Student: The site has a tryptophan almost at the very start of the target's chain, in a helix and next to an arginine. The target is an HNH endonuclease from Thermaceae, possibly just one domain, and the binder is an antibody Fv.

Target: MSWREVLVIHKTLRGIGWESLLVDRGESGYRNEFLPDGRIVYPGEGLRGNQQPTGGNRILLEAYADKRPMRVFAREGPNRWCDLGKYRVEKVQYSWLPPERRYIYRFTLTPELSTDYESKLWL

Starting design: VH: EVQLLESGGGLEQPGGSLRLSCVVSGFKLGYNPMNWVRQAPGKGLEWVAIIIDPDTDIYHADSVKGRFTISRDDSKNTLFLQMNNLRAEDTAVYYCTTEAWRPHEPQAFFWGQGTLVTVSS VL: DIVMTQSPLSLPVSPGEPASISCRSTQSLLRRDTNDVDWYLQKPGQSPQLLIYLARRRLSGVPDRFSGSGSGTYFTLKISRVEAEDFGVYYCVQNRQVLGTFGQGTKLEIK

Predicted structure:
Amino acid sequence: MSWREVLVIHKTLRGIGWESLLVDRGESGYRNEFLPDGRIVYPGEGLRGNQQPTGGNRILLEAYADKRPMRVFAREGPNRWCDLGKYRVEKVQYSWLPPERRYIYRFTLTPELSTDYESKLWL
Amino acid sequence: EVQLLESGGGLEQPGGSLRLSCVVSGFKLGYNPMNWVRQAPGKGLEWVAIIIDPDTDIYHADSVKGRFTISRDDSKNTLFLQMNNLRAEDTAVYYCTTEAWRPHEPQAFFWGQGTLVTVSS
Amino acid sequence: DIVMTQSPLSLPVSPGEPASISCRSTQSLLRRDTNDVDWYLQKPGQSPQLLIYLARRRLSGVPDRFSGSGSGTYFTLKISRVEAEDFGVYYCVQNRQVLGTFGQGTKLEIK
Repeated sequence: MSWREVLVIHKTLRGIGWESLLVDRGESGYRNEFLPDGRIVYPGEGLRGNQQPTGGNRILLEAYADKRPMRVFAREGPNRWCDLGKYRVEKVQYSWLPPERRYIYRFTLTPELSTDYESKLWL
Repeated sequence: EVQLLESGGGLEQPGGSLRLSCVVSGFKLGYNPMNWVRQAPGKGLEWVAIIIDPDTDIYHADSVKGRFTISRDDSKNTLFLQMNNLRAEDTAVYYCTTEAWRPHEPQAFFWGQGTLVTVSS
Repeated sequence: DIVMTQSPLSLPVSPGEPASISCRSTQSLLRRDTNDVDWYLQKPGQSPQLLIYLARRRLSGVPDRFSGSGSGTYFTLKISRVEAEDFGVYYCVQNRQVLGTFGQGTKLEIK
């Protein structure tokens, strides 16, 4: 998918949208961690100081509480994105990050085996 | 912080050549489409070229096709515009710009300050 | 190529008054439920800055007095109450094609 095709669905220039989020496979230097079992450890929003439960972090916290699925788009290269399908926020951790001396969110995302019906709602 | 810094502008004669550079800091060049946009004095904006994938996805405006070449050097995090066979109508401020997404950063569009190219006899 | 035509090209306005700028495209810019139109402001002596993307979405930090609307081939940027910092040249741009096309610009200037 091109970036503009992703943006039609994602509808925001922020990494965290209401029902979708953007991930990078580590080229940017951000610490998205792709686990061998298909889960993703997604760091929260906020580059300075302790991260706050606002903006994108609030969206993911509410998705966790409401069990709302999140569609994940991964950047594979310039203007090349992959739709990884739907994930749920399985776990939320707010923990100290020693190298940066601040608290950050860590959201554990797990693939959701959507029914064909749920997948078709995106079409 | 993202910064784009253009250089290499100057005065040139018709038929001459210039090479513009745009040094990028704050993100890796290779993961974002990069553009040149120009603005003639007292005029509007015009897209000049885009580089998405250096192997397959390079596009130039018809007004510069065959004369200008967009390129990049990922090891130097630098975008280039080679301008050959310059014409008076190429006189403009040249901006490098990108529509880039960065993880955990809400900004999408970044523009340099521009570099002036003047083509006159 | 898609041509973007702005109106008016010059818009004198007093601070505190509303402003409305239109943009027409030669082809539909509708893609599903969004439109491939962005709006920029270029203040005197500055580089262009993005205000509105996807016809209606404000970039973070853009005041809510700015609003975008329209669909298909006709788009409008409105400023509900012009402030001193709003003067400059406004551009619409299509992003439907790989190489975008700017409108001619609308100069918002003090009346």

How should I read the variants?

Tutor: Every structure and every effect on binding here is predicted, and none is measured. Binder residues carry HC or LC for heavy or light chain, numbered sequentially along each rather than by an antibody scheme. Unlabelled residues, like that tryptophan, W3, are the target's. Each variant is compared with the incumbent, the best design so far.

Student: What about LC R31H with LC D38W? In the first light-chain loop, LC R31 rests on V8 and LC D38 forms a salt bridge with R4.

Tutor: The prediction is about level, so the incumbent stays. LC H31 still meets V8, while LC W38 gives up the salt bridge and lies against L7 and L13. New hydrophobic contact may offset the lost charge pair.

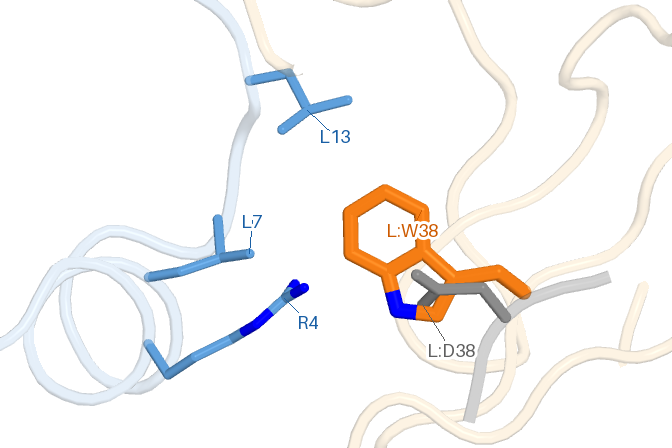
LC D38W is shown near R4, L7 and L13, with the old side chain gray, the new one orange and target residues blue. Dashes in these pictures mark polar contacts in a single prediction; the text follows the consensus of the predictions, so the two can differ.

Student: And HC Y31D with HC E105L? HC Y31 lies against E27, R75 and G77, while HC E105, in the third heavy-chain loop, only grazes L13 and L47.

Tutor: That comes out ahead and becomes the incumbent. HC D31 makes a backbone hydrogen bond with R75, HC L105 settles against L47, and HC Q107 gains a backbone bond to L13. Leucine plausibly suits that greasy neighbour better than glutamate, though either substitution could be responsible.

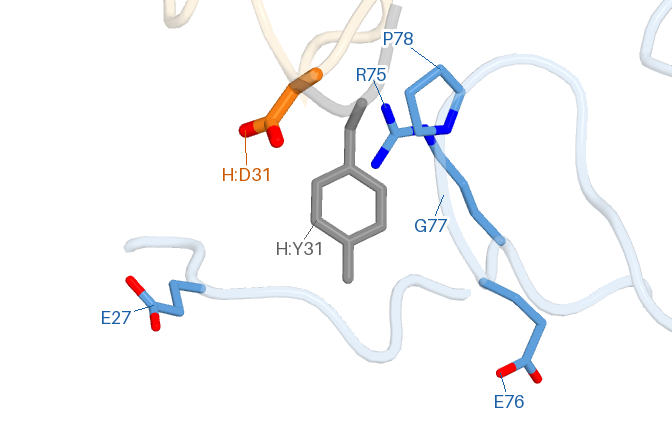
HC Y31D is shown with E27, R75, E76, G77 and P78.

Student: Take LC R32G and LC D33N. LC R32 touches I9, and LC D33 pairs with K11.

Tutor: They come out behind. Both new residues merely brush the target. Glycine has no side chain to reach I9 and asparagine no charge to offer K11, which probably explains it.

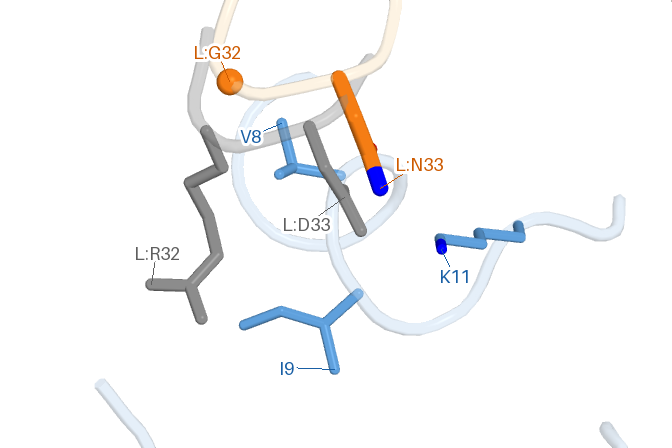
LC D33N and LC R32G are shown with V8, I9 and K11.

Student: How about HC P106Y, LC R31S and LC Y53R? HC P106 contacts R14, and LC R31 contacts V8. LC Y53, a framework residue, lies on T12 and L13 and hydrogen-bonds to the L13 backbone.

Tutor: The variant falls far behind, with no reliable placement on the target. Trading an aromatic ring for a positive charge beside L13 may be costly, but the other substitutions could be too.

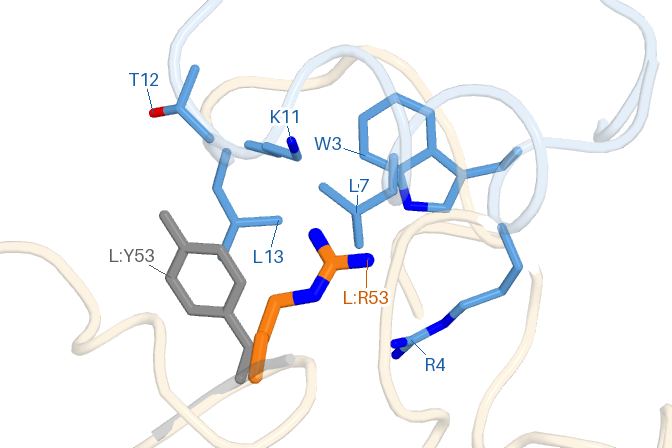
LC Y53R is overlaid on the earlier pose, with W3, R4, L7, K11, T12 and L13.

Student: What of HC E99K, LC R57G and LC L59I? HC E99 touches and hydrogen-bonds to W3, LC R57 bonds to the K11 backbone, and LC L59 skims L13.

Tutor: Far behind, and the binding mode is uncertain. I suspect the charge reversal, which removes a hydrogen-bond acceptor from W3 and puts lysine near R4.

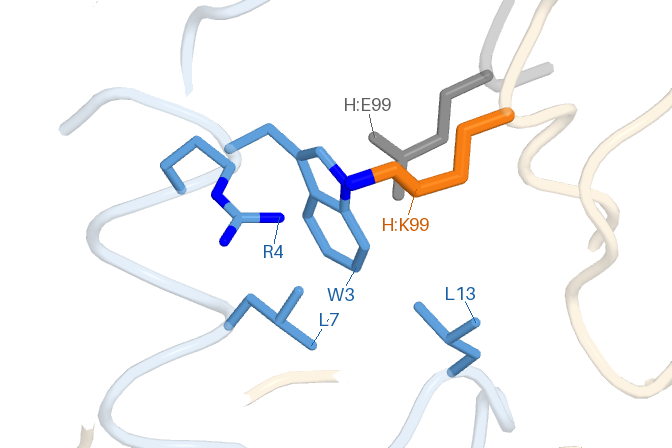
HC E99K is shown with W3, R4, L7 and L13.

Student: Suppose we combine HC H104V and LC L54W. The histidine sits against Y30 and P43, the leucine against L7 and V8.

Tutor: The prediction puts that well behind and gives no trustworthy arrangement. Tryptophan may be too bulky against the helix, or branched valine may constrain the heavy-chain loop.

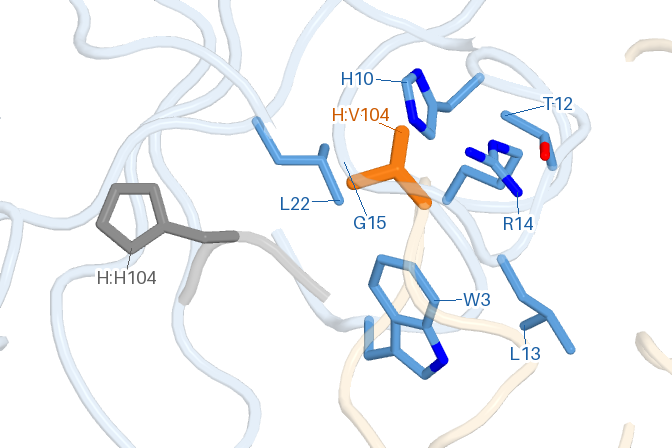
HC H104V is overlaid on the earlier pose, with W3, H10, T12, L13, R14, G15 and L22.

Student: And HC I52V, HC E99K and HC L105I? The original residues meet P78 and N79, W3, and L47, respectively.

Tutor: This comes out far behind, without a dependable pose. The other substitutions are conservative, so suspicion of HC E99K grows, although it is never tested alone.

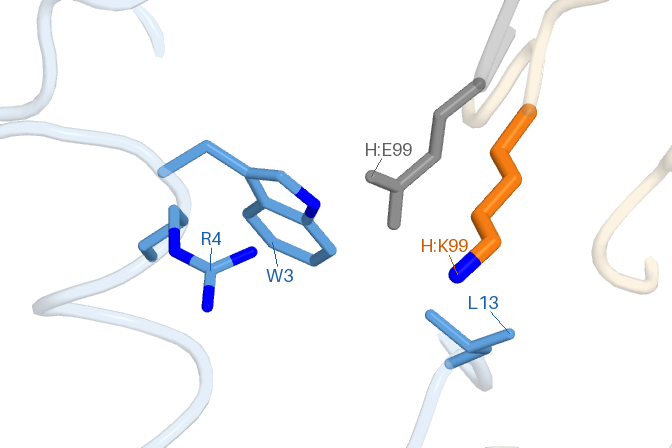
HC E99K is shown with W3, R4 and L13.

Student: What happens with HC L105V and LC N95D? HC L105 leans on L47, and LC N95, in the third light-chain loop, on R4.

Tutor: It ends up behind, and its placement is unclear. Aspartate looks a natural partner for R4, but any benefit fails to show. Valine may be too short for L47, or the local acids may be too crowded.

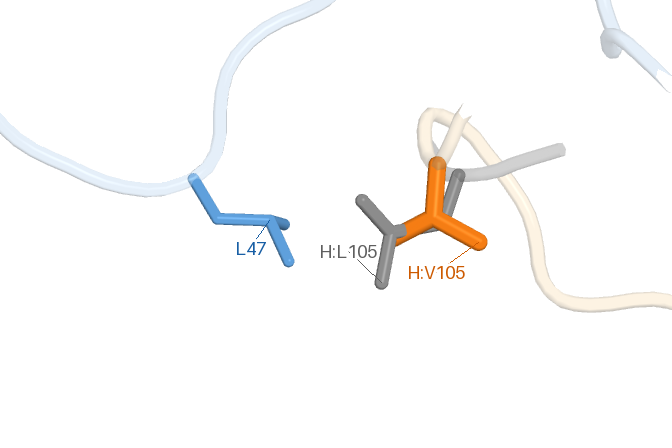
HC L105V is shown beside L47.

Student: Consider HC K28M and HC Q107V. HC K28 hardly reaches E27, while HC Q107 contacts W3 and L13 and bonds backbone to backbone with L13.

Tutor: These come out ahead, and both carry forward. HC V107 keeps the same contacts, HC M28 has no consistent partner, and LC R31 gains a salt bridge to E5. A compact nonpolar side chain may fit better beside W3 and L13, but its effect is not isolated.

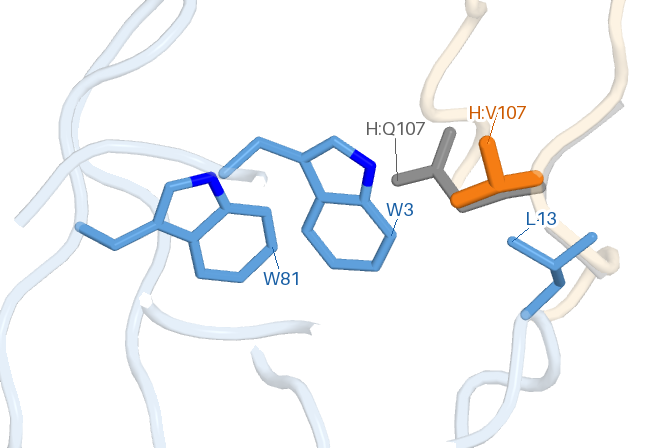
HC Q107V is shown with W3, L13 and W81.

Student: How do HC G30L, LC T34V and LC L54I fare? HC G30 grazes P78, LC T34 touches V8, and LC L54 covers L7 and V8.

Tutor: They come out behind. HC L30 makes little contact, LC V34 adds K11, and LC I54 exchanges V8 for K11. LC R31 loses its salt bridge and LC R32 loses I9, so the fit along the helix may be disturbed.

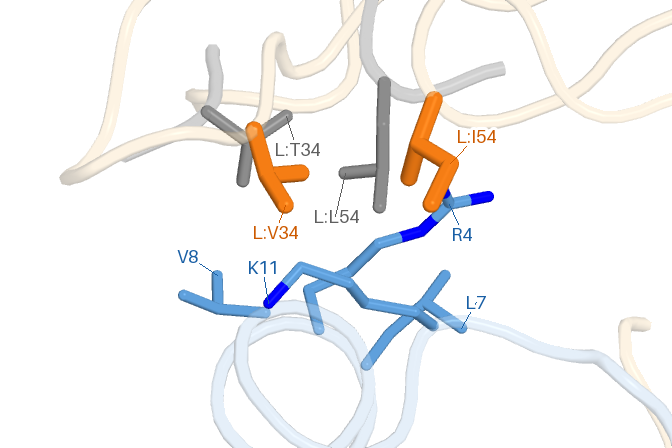
LC L54I and LC T34V are shown with R4, L7, V8 and K11.

Student: What about HC D31W, LC R31L and LC R57D? HC D31 has its backbone bond with R75, LC R31 touches V8 and pairs with E5, and LC R57 bonds to the K11 backbone.

Tutor: The prediction puts this ahead, making it the incumbent. HC W31 keeps the bond and spreads across R75, E76 and G77, where glycine leaves room for a flat ring. LC L31 lies along R4, E5 and V8, and LC D57 has no lasting contact. The broader packing probably outweighs the lost polar interactions.

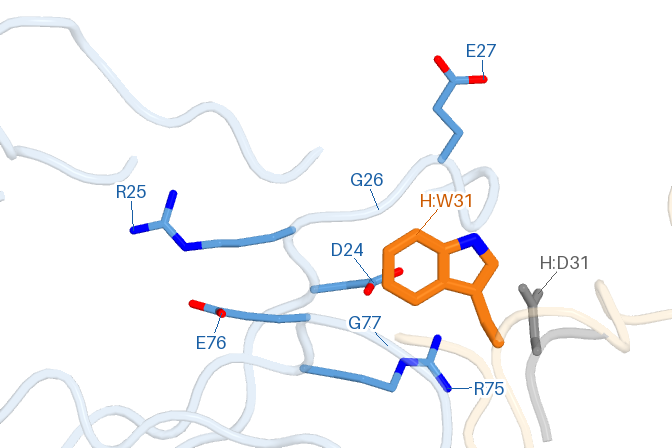
HC D31W is shown with D24, R25, G26, E27, R75, E76 and G77.

Student: And HC I52Y with HC V107M? HC I52, in the second heavy-chain loop, rests on P78, and HC V107 sits against W3 and L13.

Tutor: That drops far behind, with no convincing pose. Both replacements are larger, so crowding at either spot is plausible.

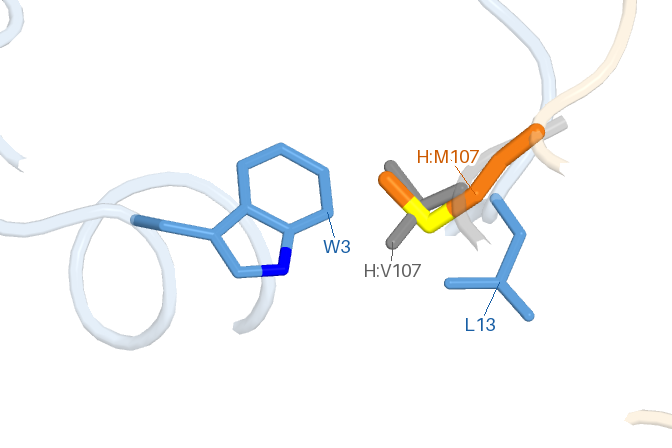
HC V107M is shown with W3 and L13.

Student: Take HC I52Y with HC A100V and HC H104G. HC I52 meets P78, HC A100 has no steady partner, and HC H104 touches Y30.

Tutor: It comes out far behind. HC Y52 reaches P78 and N79, HC V100 makes no regular contact, and HC G104 brushes E45 and G46. HC P33 loses P78 and N79, and HC W31 loses its bond with R75, so tyrosine may be displacing the neighbouring loop.

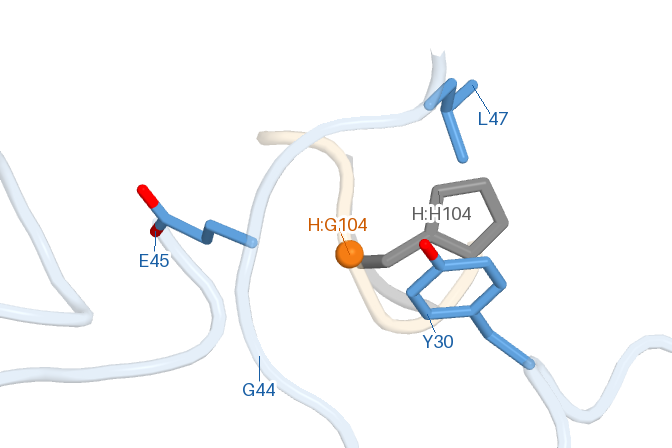
HC H104G is shown with Y30, G44, E45 and L47.

Student: What of HC M28K and LC Y53I? In the incumbent, HC M28 now touches E27, and LC Y53 lies on L7 and L13.

Tutor: Far behind, with no dependable docking. Earlier incumbents accommodate HC K28, so losing the tyrosine is the likelier cause. Isoleucine is hydrophobic but may not span the same surface.

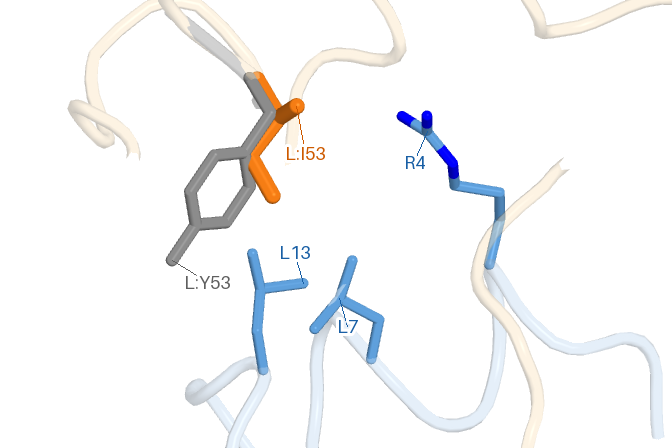
LC Y53I is overlaid on the earlier pose, with R4, L7 and L13.

Student: How about LC Y53S and LC L54F? These neighbours together cover L7, V8 and L13.

Tutor: The pair lands far behind, and its position is unresolved. Serine probably leaves a gap, while phenylalanine may crowd the helix.

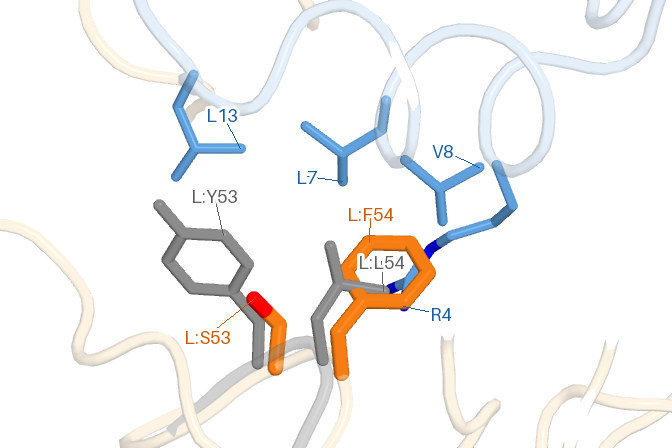
LC L54F and LC Y53S are overlaid on the earlier pose, with R4, L7, V8 and L13.

Student: And HC W31Y with HC P103S? HC W31 lies across R75, E76 and G77, and HC P103 against D24 and S28.

Tutor: They come out far behind, with no credible pose. Tyrosine is present in the starting design, so I lean toward the lost proline, whose ring may hold the loop in shape.

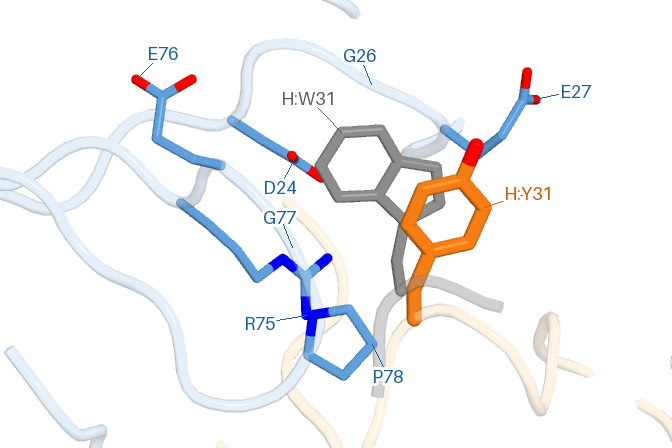
HC W31Y is shown with D24, G26, E27, R75, E76, G77 and P78.

Student: What does HC H104G do alone, given that the histidine touches Y30?

Tutor: It comes out ahead and is kept. HC G104 forms a backbone-to-backbone hydrogen bond with G46, probably because glycine lets the loop approach closely. That also points to HC I52Y, HC A100V or both as the trouble in the earlier combination.

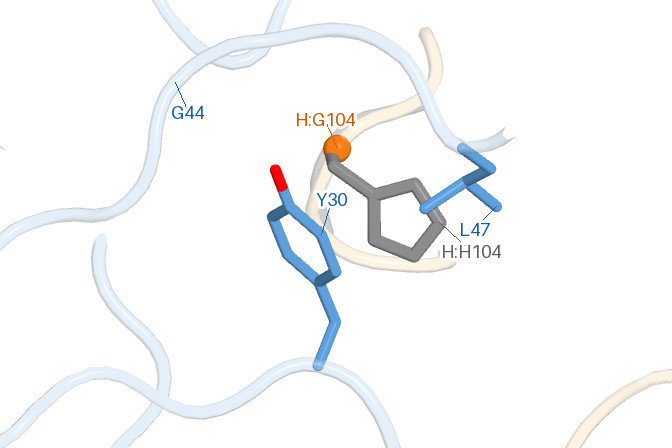
HC H104G is shown with Y30, G44 and L47.

Student: Which design is best overall?

Tutor: That one, with HC K28M, HC Y31W, HC H104G, HC E105L, HC Q107V, LC R31L and LC R57D relative to the start. It comes out far ahead of the starting design, though its predicted interface is only moderately confident.

Final design: VH: EVQLLESGGGLEQPGGSLRLSCVVSGFMLGWNPMNWVRQAPGKGLEWVAIIIDPDTDIYHADSVKGRFTISRDDSKNTLFLQMNNLRAEDTAVYYCTTEAWRPGLPVAFFWGQGTLVTVSS VL: DIVMTQSPLSLPVSPGEPASISCRSTQSLLLRDTNDVDWYLQKPGQSPQLLIYLARDRLSGVPDRFSGSGSGTYFTLKISRVEAEDFGVYYCVQNRQVLGTFGQGTKLEIK

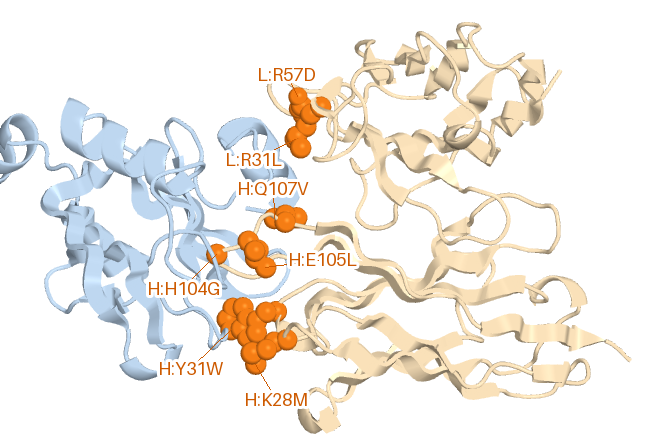
The final complex has the target in pale blue, the binder in pale orange and the changed side chains as orange spheres.

Student: So what does this target want from a binder?

Tutor: The predictions favor acids facing the basic residues: HC E99 at W3 and R4, LC D36 and LC D38 at R4, LC D33 at K11, and HC D53 at R80. They favor hydrophobic cover for W3, L7, V8 and L13, supplied by compact HC V107, aromatic LC Y53, and leucines at LC 31 and LC 54.

Along the strands, they favor broad rings, with HC W31 over R75 to G77 and HC W101, never varied, against L22 to D24, R75 and W81. The third heavy-chain loop does best with HC P103 retained, glycine at HC 104 to meet G46, and leucine at HC 105 to meet L47.

They disfavor lysine at HC 99, tyrosine at HC 52, aromatics at LC 54, and replacing LC Y53, though each of those warnings rests on substitutions made in combination.